An arginine, lying near a lysine and a pair of tyrosines, was the most distinctive residue of the site on the LysM peptidoglycan-binding domain-containing protein of Lactiplantibacillus plantarum. The rest of the site included a largely hydrophobic strand and the polar loop leading into it. The binder was a 91-residue minibinder. All structures and effects on binding described here were computed, and none was measured.

Target sequence: MGMSEIRNTVGYCYIFKTIVKVRTAPSTSADVIAVLSAGEMVNTDQAIIQNGYRWVRQPRSGSYGYLATGPASNTLEYVETSASHAYYEVVSGDSWWPIAQNNGLSMYALASQNGKSIYSTIYPGTKLIINHR

Starting binder sequence: MLSEKEAKKIFKKAIKKLVKKGLLDKSKLKDIKPVENENYNKKFKDGIKGRFFLQIKNSDEPPIVLLLSDDGKQVALSEGEGEKPYILNLD

This is the structural model for those sequences.
Amino acid sequence: MGMSEIRNTVGYCYIFKTIVKVRTAPSTSADVIAVLSAGEMVNTDQAIIQNGYRWVRQPRSGSYGYLATGPASNTLEYVETSASHAYYEVVSGDSWWPIAQNNGLSMYALASQNGKSIYSTIYPGTKLIINHR
Amino acid sequence: MLSEKEAKKIFKKAIKKLVKKGLLDKSKLKDIKPVENENYNKKFKDGIKGRFFLQIKNSDEPPIVLLLSDDGKQVALSEGEGEKPYILNLD
Repeated sequence: MGMSEIRNTVGYCYIFKTIVKVRTAPSTSADVIAVLSAGEMVNTDQAIIQNGYRWVRQPRSGSYGYLATGPASNTLEYVETSASHAYYEVVSGDSWWPIAQNNGLSMYALASQNGKSIYSTIYPGTKLIINHR
Repeated sequence: MLSEKEAKKIFKKAIKKLVKKGLLDKSKLKDIKPVENENYNKKFKDGIKGRFFLQIKNSDEPPIVLLLSDDGKQVALSEGEGEKPYILNLD
């Protein structure tokens, strides 16, 4: 198909410069299900060029959200410098093993890439790098 | 914190002002139904953040979004992707 290109973006996050719409499909005609504030981190699993825009796909519970990162012409950029890191924000009750399992990492890899050991206390509000590789 | 009923009143006021400014079509005032934002997060300070938005749909055009600020004093009109919204001050 010559109209779209899909890339794997697992392990990449995007930070948007202004408010951004989360759509049900990679199209400006699709319904909006959420509106995010500037500066919110978005974890993604795919990047798609379709319908005149570059889109990223955000995994959601039982579904996906699509956010435009810029026009396909690359004349504008809606995101801050792309972070090479995906982040997870720790909440009360979290521990190394479940966070790691939910993100496809060993708990040793997760702790190590965040400069910690599996014996370190995890505090709510801490942002952990969840990149693979 | 604004209720859905309070948000409706503010959205109606904002829409009237936006129509007067030529930024919205008058026909889009029907069936104002605030939608609770799925990713509402009170922790962020940057940019406009809001619990409620309107999606104004037209079968021939992309949806237009109005986002109501948490303090009820601003509405952001967003017609495009990733571009700066028009900010209406309601003070």

In the starting model, binder E81 reached that arginine, target R23. Binder F53, Q55, V65 and L67 lay against the target stretch from D31 to V35, and the binder loop from N37 to N39 met target I33 to L36 and R60. Mutations were always made in the binder, and each mutant was compared with the parent sequence, meaning the best design up to that point.

F44L/E81W was predicted to be strongly deleterious. In the parent, loop residue F44 rested on target E40, while loop residue E81 formed a salt bridge with target R23, packed against target T28, Y53 and A68, and made a backbone hydrogen bond to target Y78. The mutant could not be placed reliably on the target. A bulky, uncharged tryptophan cannot replace that salt bridge, although F44L may have shared the blame.

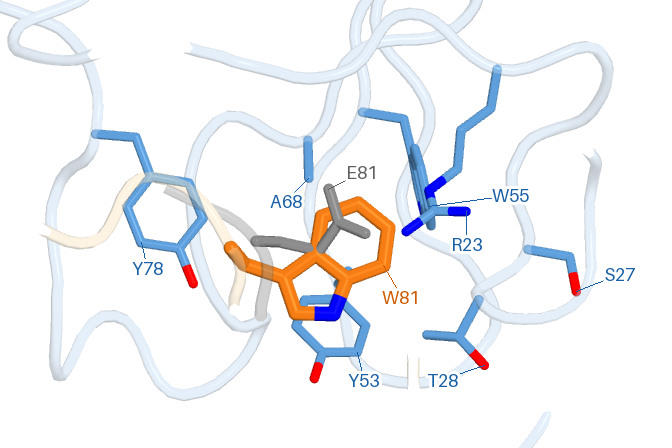
E81W beside target R23, T28, Y53 and Y78, with the old side chain in gray, the new one in orange and target residues in blue. The close-ups each come from a single predicted structure, whose polar contacts are dashed; the text counts only contacts that most of the models share.

E81P on its own was computed to be highly unfavorable, and it too left the binding mode uncertain. Proline removes the carboxylate that paired with target R23, lacks a backbone NH and restricts the shape of the loop. Any of these could have mattered, but changing this one position was enough to unsettle the modelled complex.

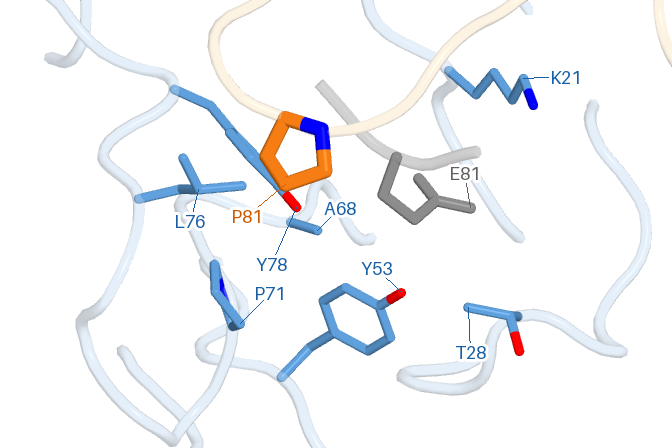
E81P with target K21, T28, Y53, A68 and Y78.

N39D/G50V was expected to help. Loop residue N39 had touched target L36 and hydrogen bonded to target R60. Aspartate, nearly the same shape but charged, turned that bond into a salt bridge and packed against both target A34 and L36. Position 50, also in a loop, had no lasting target contact as either glycine or valine. The new charge pair was the likelier source of the gain, though the mutations were not separated, and a few contacts elsewhere were lost, including that of binder V65 with target V32. Both mutations entered the parent sequence.

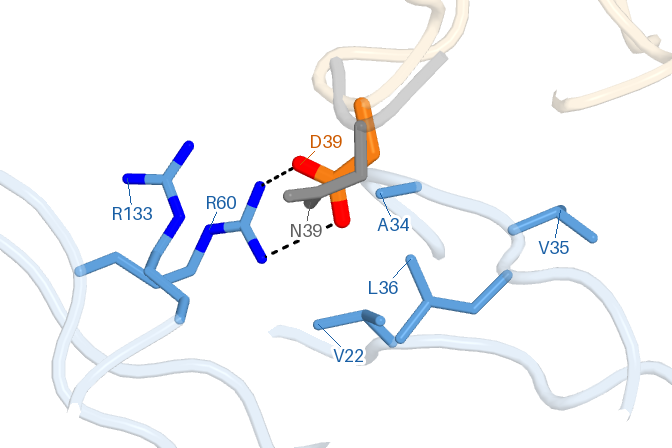
N39D with target A34, V35, L36 and R60.

P63I was predicted to be beneficial. The loop proline had only rested against target S29. Isoleucine kept that contact, reached target A30 and formed a main-chain hydrogen bond with the backbone of target T28, while nearby binder E61 gained a backbone hydrogen bond to target S29. Replacing proline frees an amide NH and relaxes the chain, which probably let the two loops fit more closely. The mutation was carried forward.

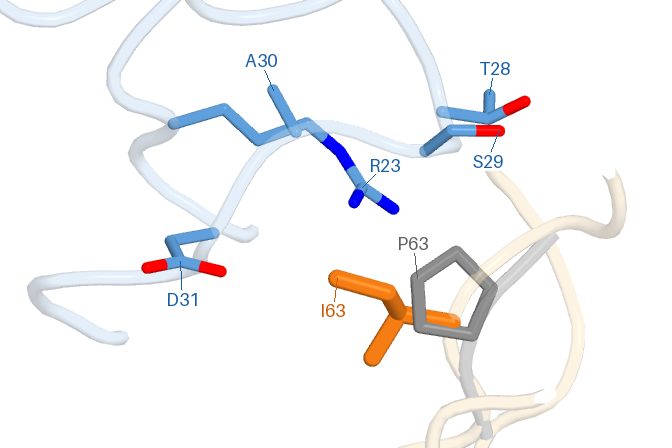
P63I with target R23, T28, S29 and A30.

For N37Q/S78A, the predicted effect was neutral. The longer glutamine preserved the hydrogen bond from loop position 37 to the backbone of target V35, and its packing moved from target A34 to V35. On the binder's third strand, alanine gave up the serine's hydrogen bond to target K21 but made one through its backbone. Gains and losses elsewhere seemed to balance, and the parent was retained.

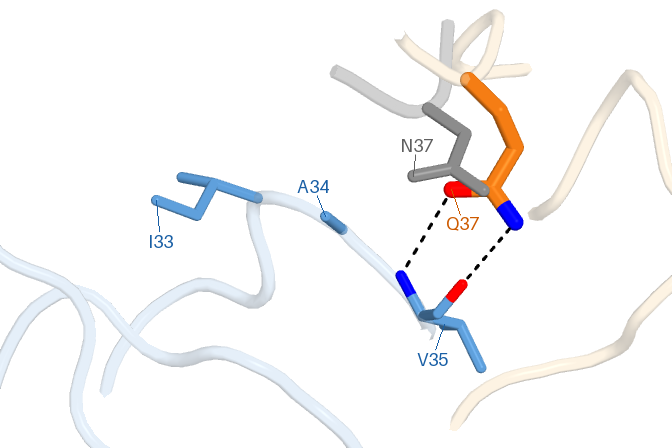
N37Q with target I33, A34 and V35.

L67M/E81K was expected to hurt badly. L67, on the binder's second strand, had packed against target I19 and V35, and E81 had paired with target R23. No dependable complex emerged for the mutant. Lysine would bring a positive charge toward target R23 and K21, so repulsion was a plausible cause, but this pair alone could not apportion the loss.

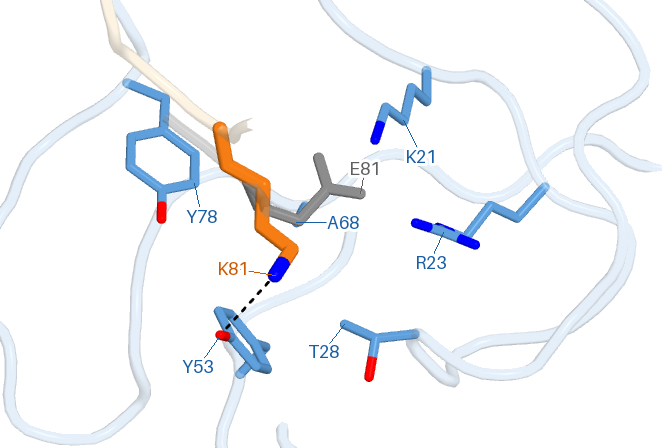
E81K with target K21, R23, Y53 and Y78.

L67M alone was computed to be neutral. Methionine stayed against target V35 and lost touch with target I19, so a flexible hydrophobic side chain appeared to serve about as well as leucine. This pointed to E81K as the main problem in the preceding mutant. The parent kept L67.

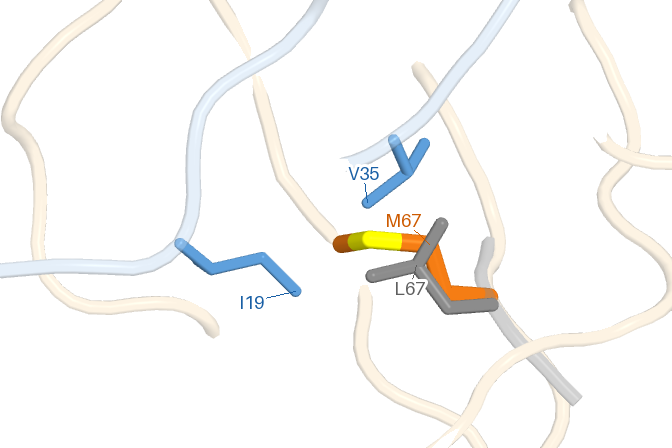
L67M with target I19 and V35.

E36G was computed to be unfavorable. The glutamate had only grazed target I33, and glycine made no persistent contact. So small a change in contacts did not explain the result. Glycine may have loosened the loop that presented binder residues 37 to 39 to the target.

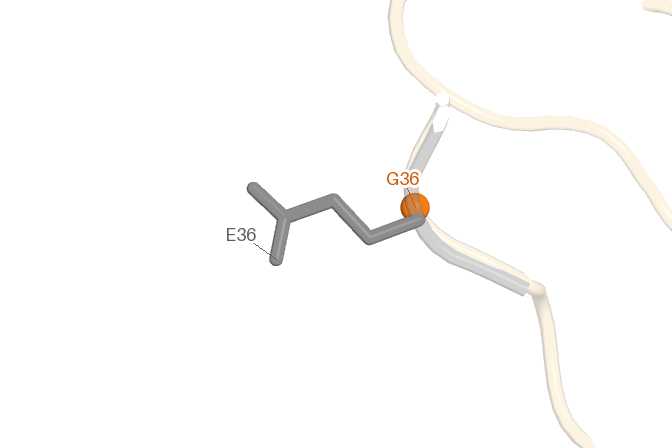
E36G, with no target residue near enough to be drawn.

D39E was predicted to be severely deleterious. The aspartate had packed against target A34 and L36 while pairing with target R60, and with glutamate the binder had no well-defined placement. The charge was unchanged and the side chain only one methylene longer, which suggested that this position needed a short residue to fit against the target strand.

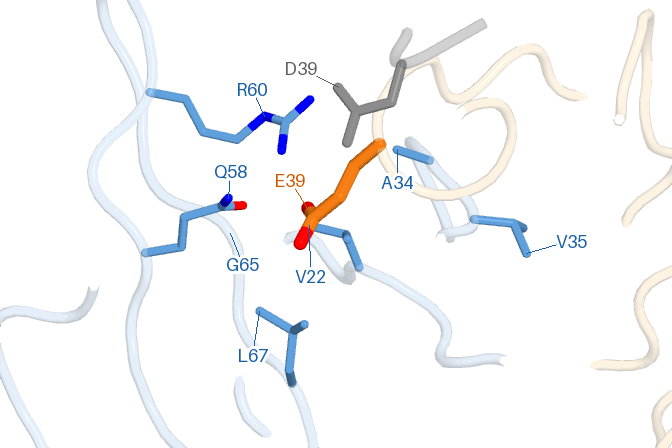
D39E with target A34, V35, Q58 and R60.

Q55L/E81K was computed to be very unfavorable. Q55, on the binder's first strand, had lain against target D31 and V32 and hydrogen bonded to the backbone of V32. Leucine cannot make that side-chain bond, and lysine again reversed the charge facing target R23. The mutant yielded no trustworthy arrangement, as with the earlier E81K mutant, so the share due to Q55L was unclear.

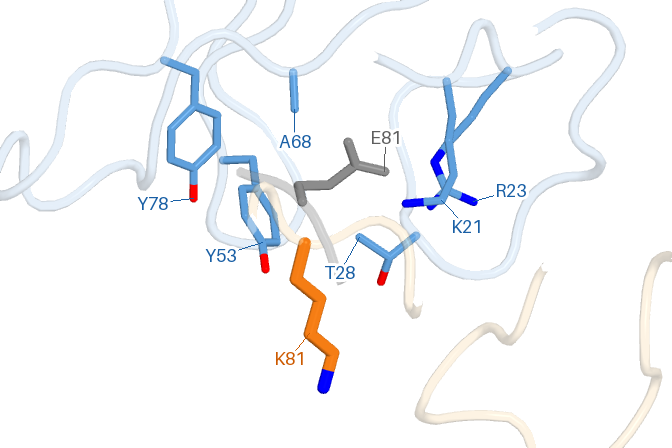
E81K with target K21, R23, T28, A68 and Y78.

Q55L/K57N was expected to hurt. Leucine still packed against target V32, but lost the hydrogen bond to its backbone and the contact with target D31. In the adjoining binder loop, K57 had formed a salt bridge with D31, and the shorter, neutral asparagine found no stable partner. Losing these polar contacts was the probable cost, though neither mutation was tested alone. Because this mutant still docked, Q55L by itself seemed unlikely to explain the previous collapse.

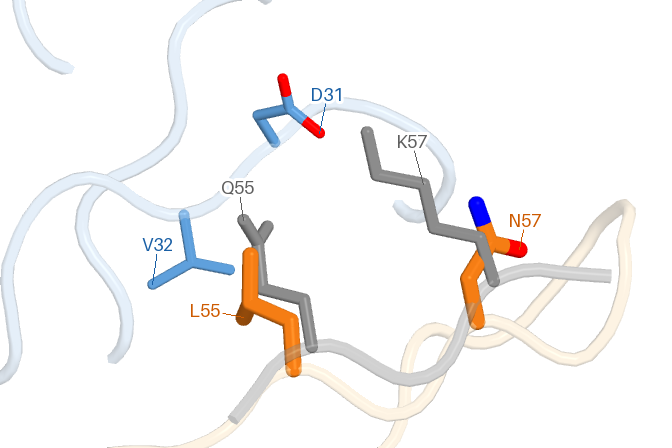
Q55L/K57N with target D31 and V32.

The prediction for F44Y/F53Y was deleterious. Binder F44 had packed against target S37 and E40, whereas tyrosine only brushed E40. On the first strand, binder F53 had covered target V32, I33 and V35. Tyrosine there added hydrogen bonding to the backbone of V32 and I33 but stopped packing against I33, as did binder E38. The new bonds may not have repaid the cost of burying a hydroxyl, or the loss may have come from position 44.

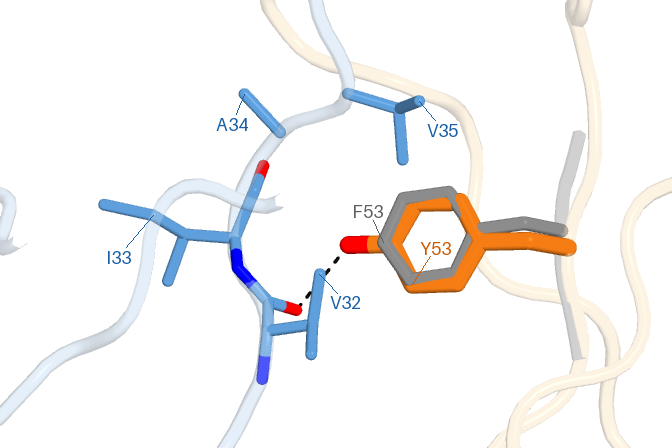
F53Y with target V32, I33, A34 and V35.

I15V/E38Q was computed to be favorable. Position 15, in the binder's first helix, had no regular contact with the target before or after. At loop position 38, glutamine kept the packing and main-chain hydrogen bond with target I33 but gave up the salt bridge to target R60. Elsewhere, binder I63 and S78 gained backbone hydrogen bonds to target R23 and K21, respectively, and binder V65 regained target V32, while binder E61 lost its bond to target S29. With D39 already paired to R60, a second acid may have been unnecessary, although a contribution from I15V could not be excluded. This mutant became the parent sequence.

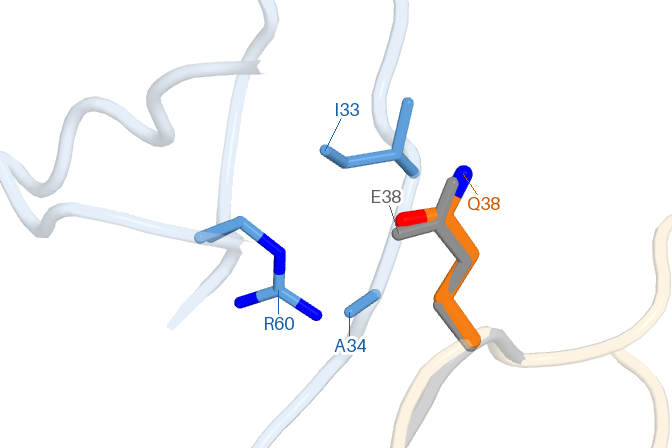
E38Q with target I33, A34 and R60.

D39Y was expected to hurt greatly. Tyrosine held none of the aspartate's contacts with target A34, L36 and R60, and the binder shifted on the target. Some contacts formed in the new position, but binder Q55 left target D31 and binder P62 left target T28. Like the glutamate result, this suggested little room for a larger side chain, and here the charge was lost as well.

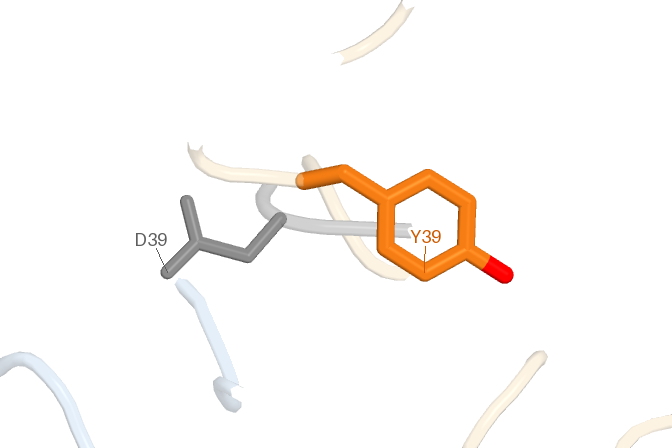
D39Y, with no target residue within drawing range.

K45R/E61D was predicted to be deleterious, although both loop mutations conserved charge. K45 had rested against target E40, and arginine did not maintain the contact. E61 had only skimmed target S29, to which aspartate now hydrogen bonded. Farther away, binder E81 lost a salt bridge that it made with target K21 in this parent, and binder P85 came off target I19. These losses may have outweighed the new bonding, but could not be assigned to either mutation.

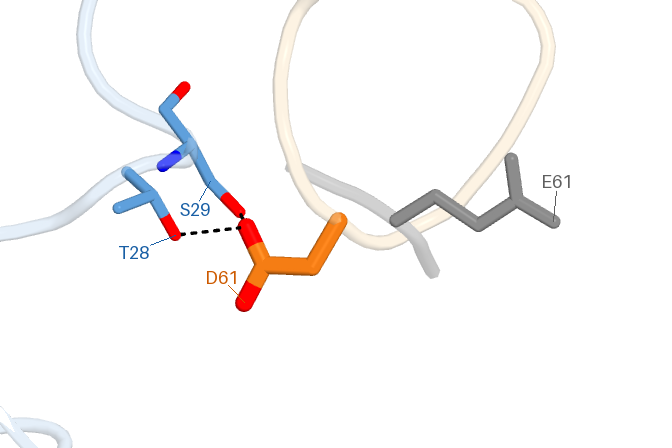
E61D with target T28 and S29.

K57A/I63Y was computed to be strongly unfavorable. Alanine removed the salt bridge to target D31. Tyrosine packed along target S29, A30 and D31 and hydrogen bonded to D31, but the backbone hydrogen bonds that I63 had made with target R23 and T28 disappeared. Binder Q55 also lost target D31, and binder E81 its pairing with target K21. The large ring may have pushed the loops out of register, compounding the missing charge pair, though the separate effects were unknown.

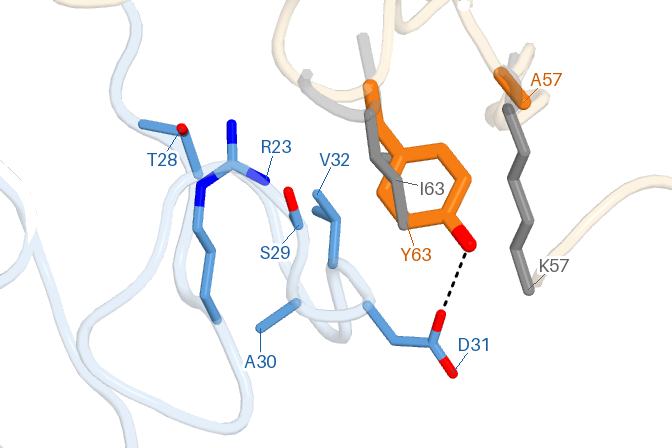
K57A/I63Y with target R23, T28, S29, A30 and D31.

E83D was predicted to be neutral. Either acid at this loop position made only glancing contact with target T18, consistent with a tolerant spot at the rim. The salt bridge between binder E81 and target K21 was lost here too, suggesting that it was dispensable. The parent sequence was unchanged.

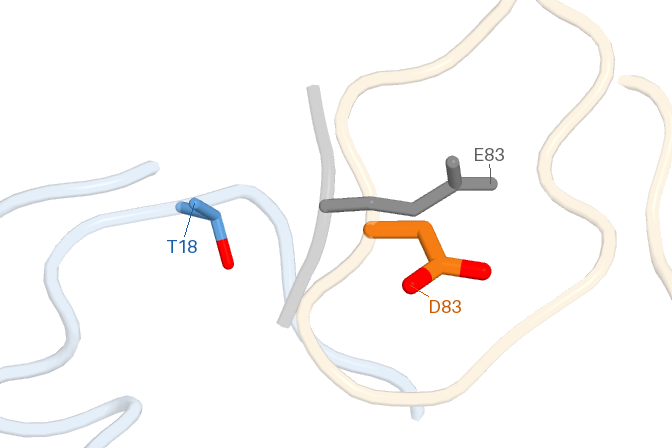
E83D with target T18.

F53M was expected to hurt. Methionine still packed against target V32 and I33, but touched A34 in place of V35. Binder Q55 lost target D31, and binder I63 and S78 lost their backbone hydrogen bonds to target R23 and K21, respectively. The flat, rigid phenyl ring probably seated the binder on this hydrophobic strand better than a flexible chain did.

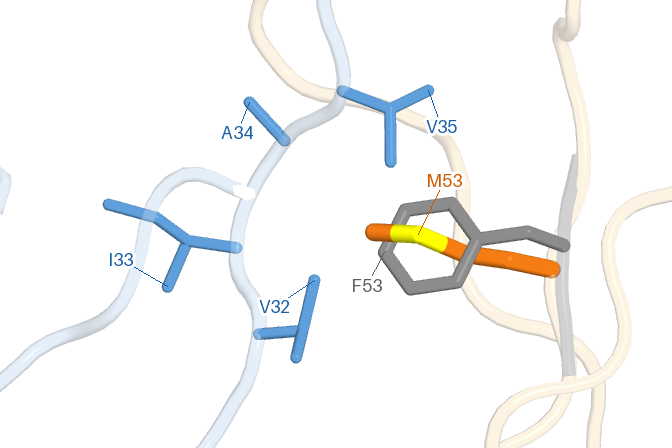
F53M with target V32, I33, A34 and V35.

I64E/E81N was predicted to be highly deleterious. I64, on the second strand, had been at the fringe of target K21, and glutamate formed no lasting interaction there. The short, neutral N81 kept only packing against target A68 and Y78, losing the salt bridges to target K21 and R23, the contacts with target T28 and Y53, and the backbone bond to Y78. Binder F53, Q55 and S78 also lost contacts. This fitted a need for glutamate at 81, although an acid at 64 may also have disturbed the binder's strand.

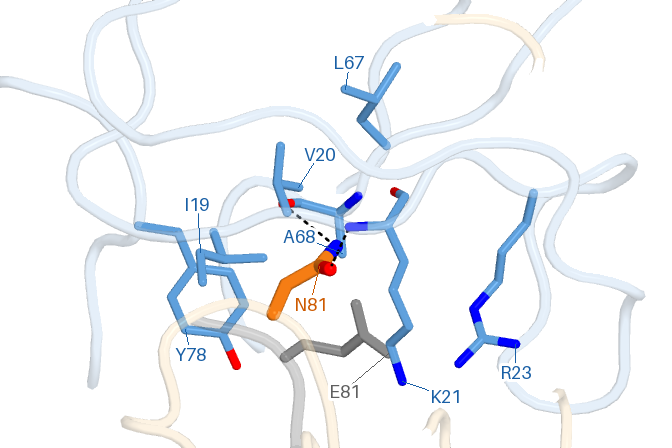
E81N with target K21, R23, A68 and Y78.

The best design overall was I15V/E38Q/N39D/G50V/P63I. It was computed to be far more favorable than the starting binder, and its interface was predicted with confidence.

Final binder sequence: MLSEKEAKKIFKKAVKKLVKKGLLDKSKLKDIKPVENQDYNKKFKDGIKVRFFLQIKNSDEPIIVLLLSDDGKQVALSEGEGEKPYILNLD

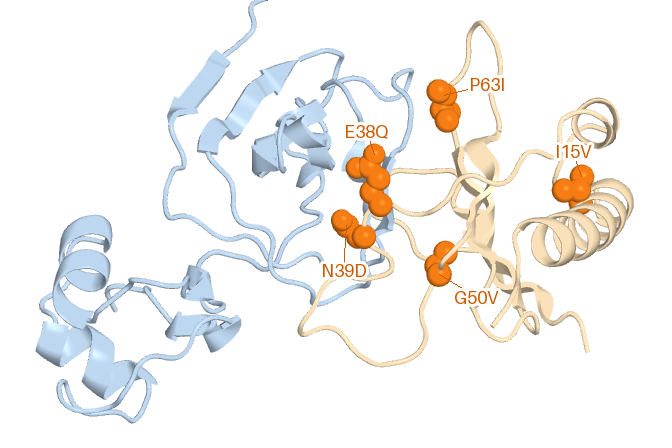
The final complex, with the target in pale blue, the binder in pale orange and side chains that differ from the start as orange spheres.

The predictions favored a binder with an acid anchored at each of two target arginines. Glutamate at binder position 81 reached target R23 among Y53, A68 and Y78, and every mutant that replaced it fared much worse. At position 39, a short aspartate suited target R60. The starting asparagine was workable, but glutamate and tyrosine were strongly disfavored. Beside it, a neutral glutamine at 38 appeared sufficient.

Along the target's hydrophobic strand, the models preferred phenylalanine at binder position 53 over methionine, and probably over tyrosine, while position 67 accepted leucine or methionine. The polar target loop appeared best served by glutamine at 55 for the V32 backbone, lysine at 57 for D31, and isoleucine at 63, whose main chain bonded to T28. The predictions argued against glycine at 36 and, less certainly, a large ring at 63. They also gave no support to adding a hydrogen bond at the expense of existing packing, backbone bonds or the salt bridges at these anchors.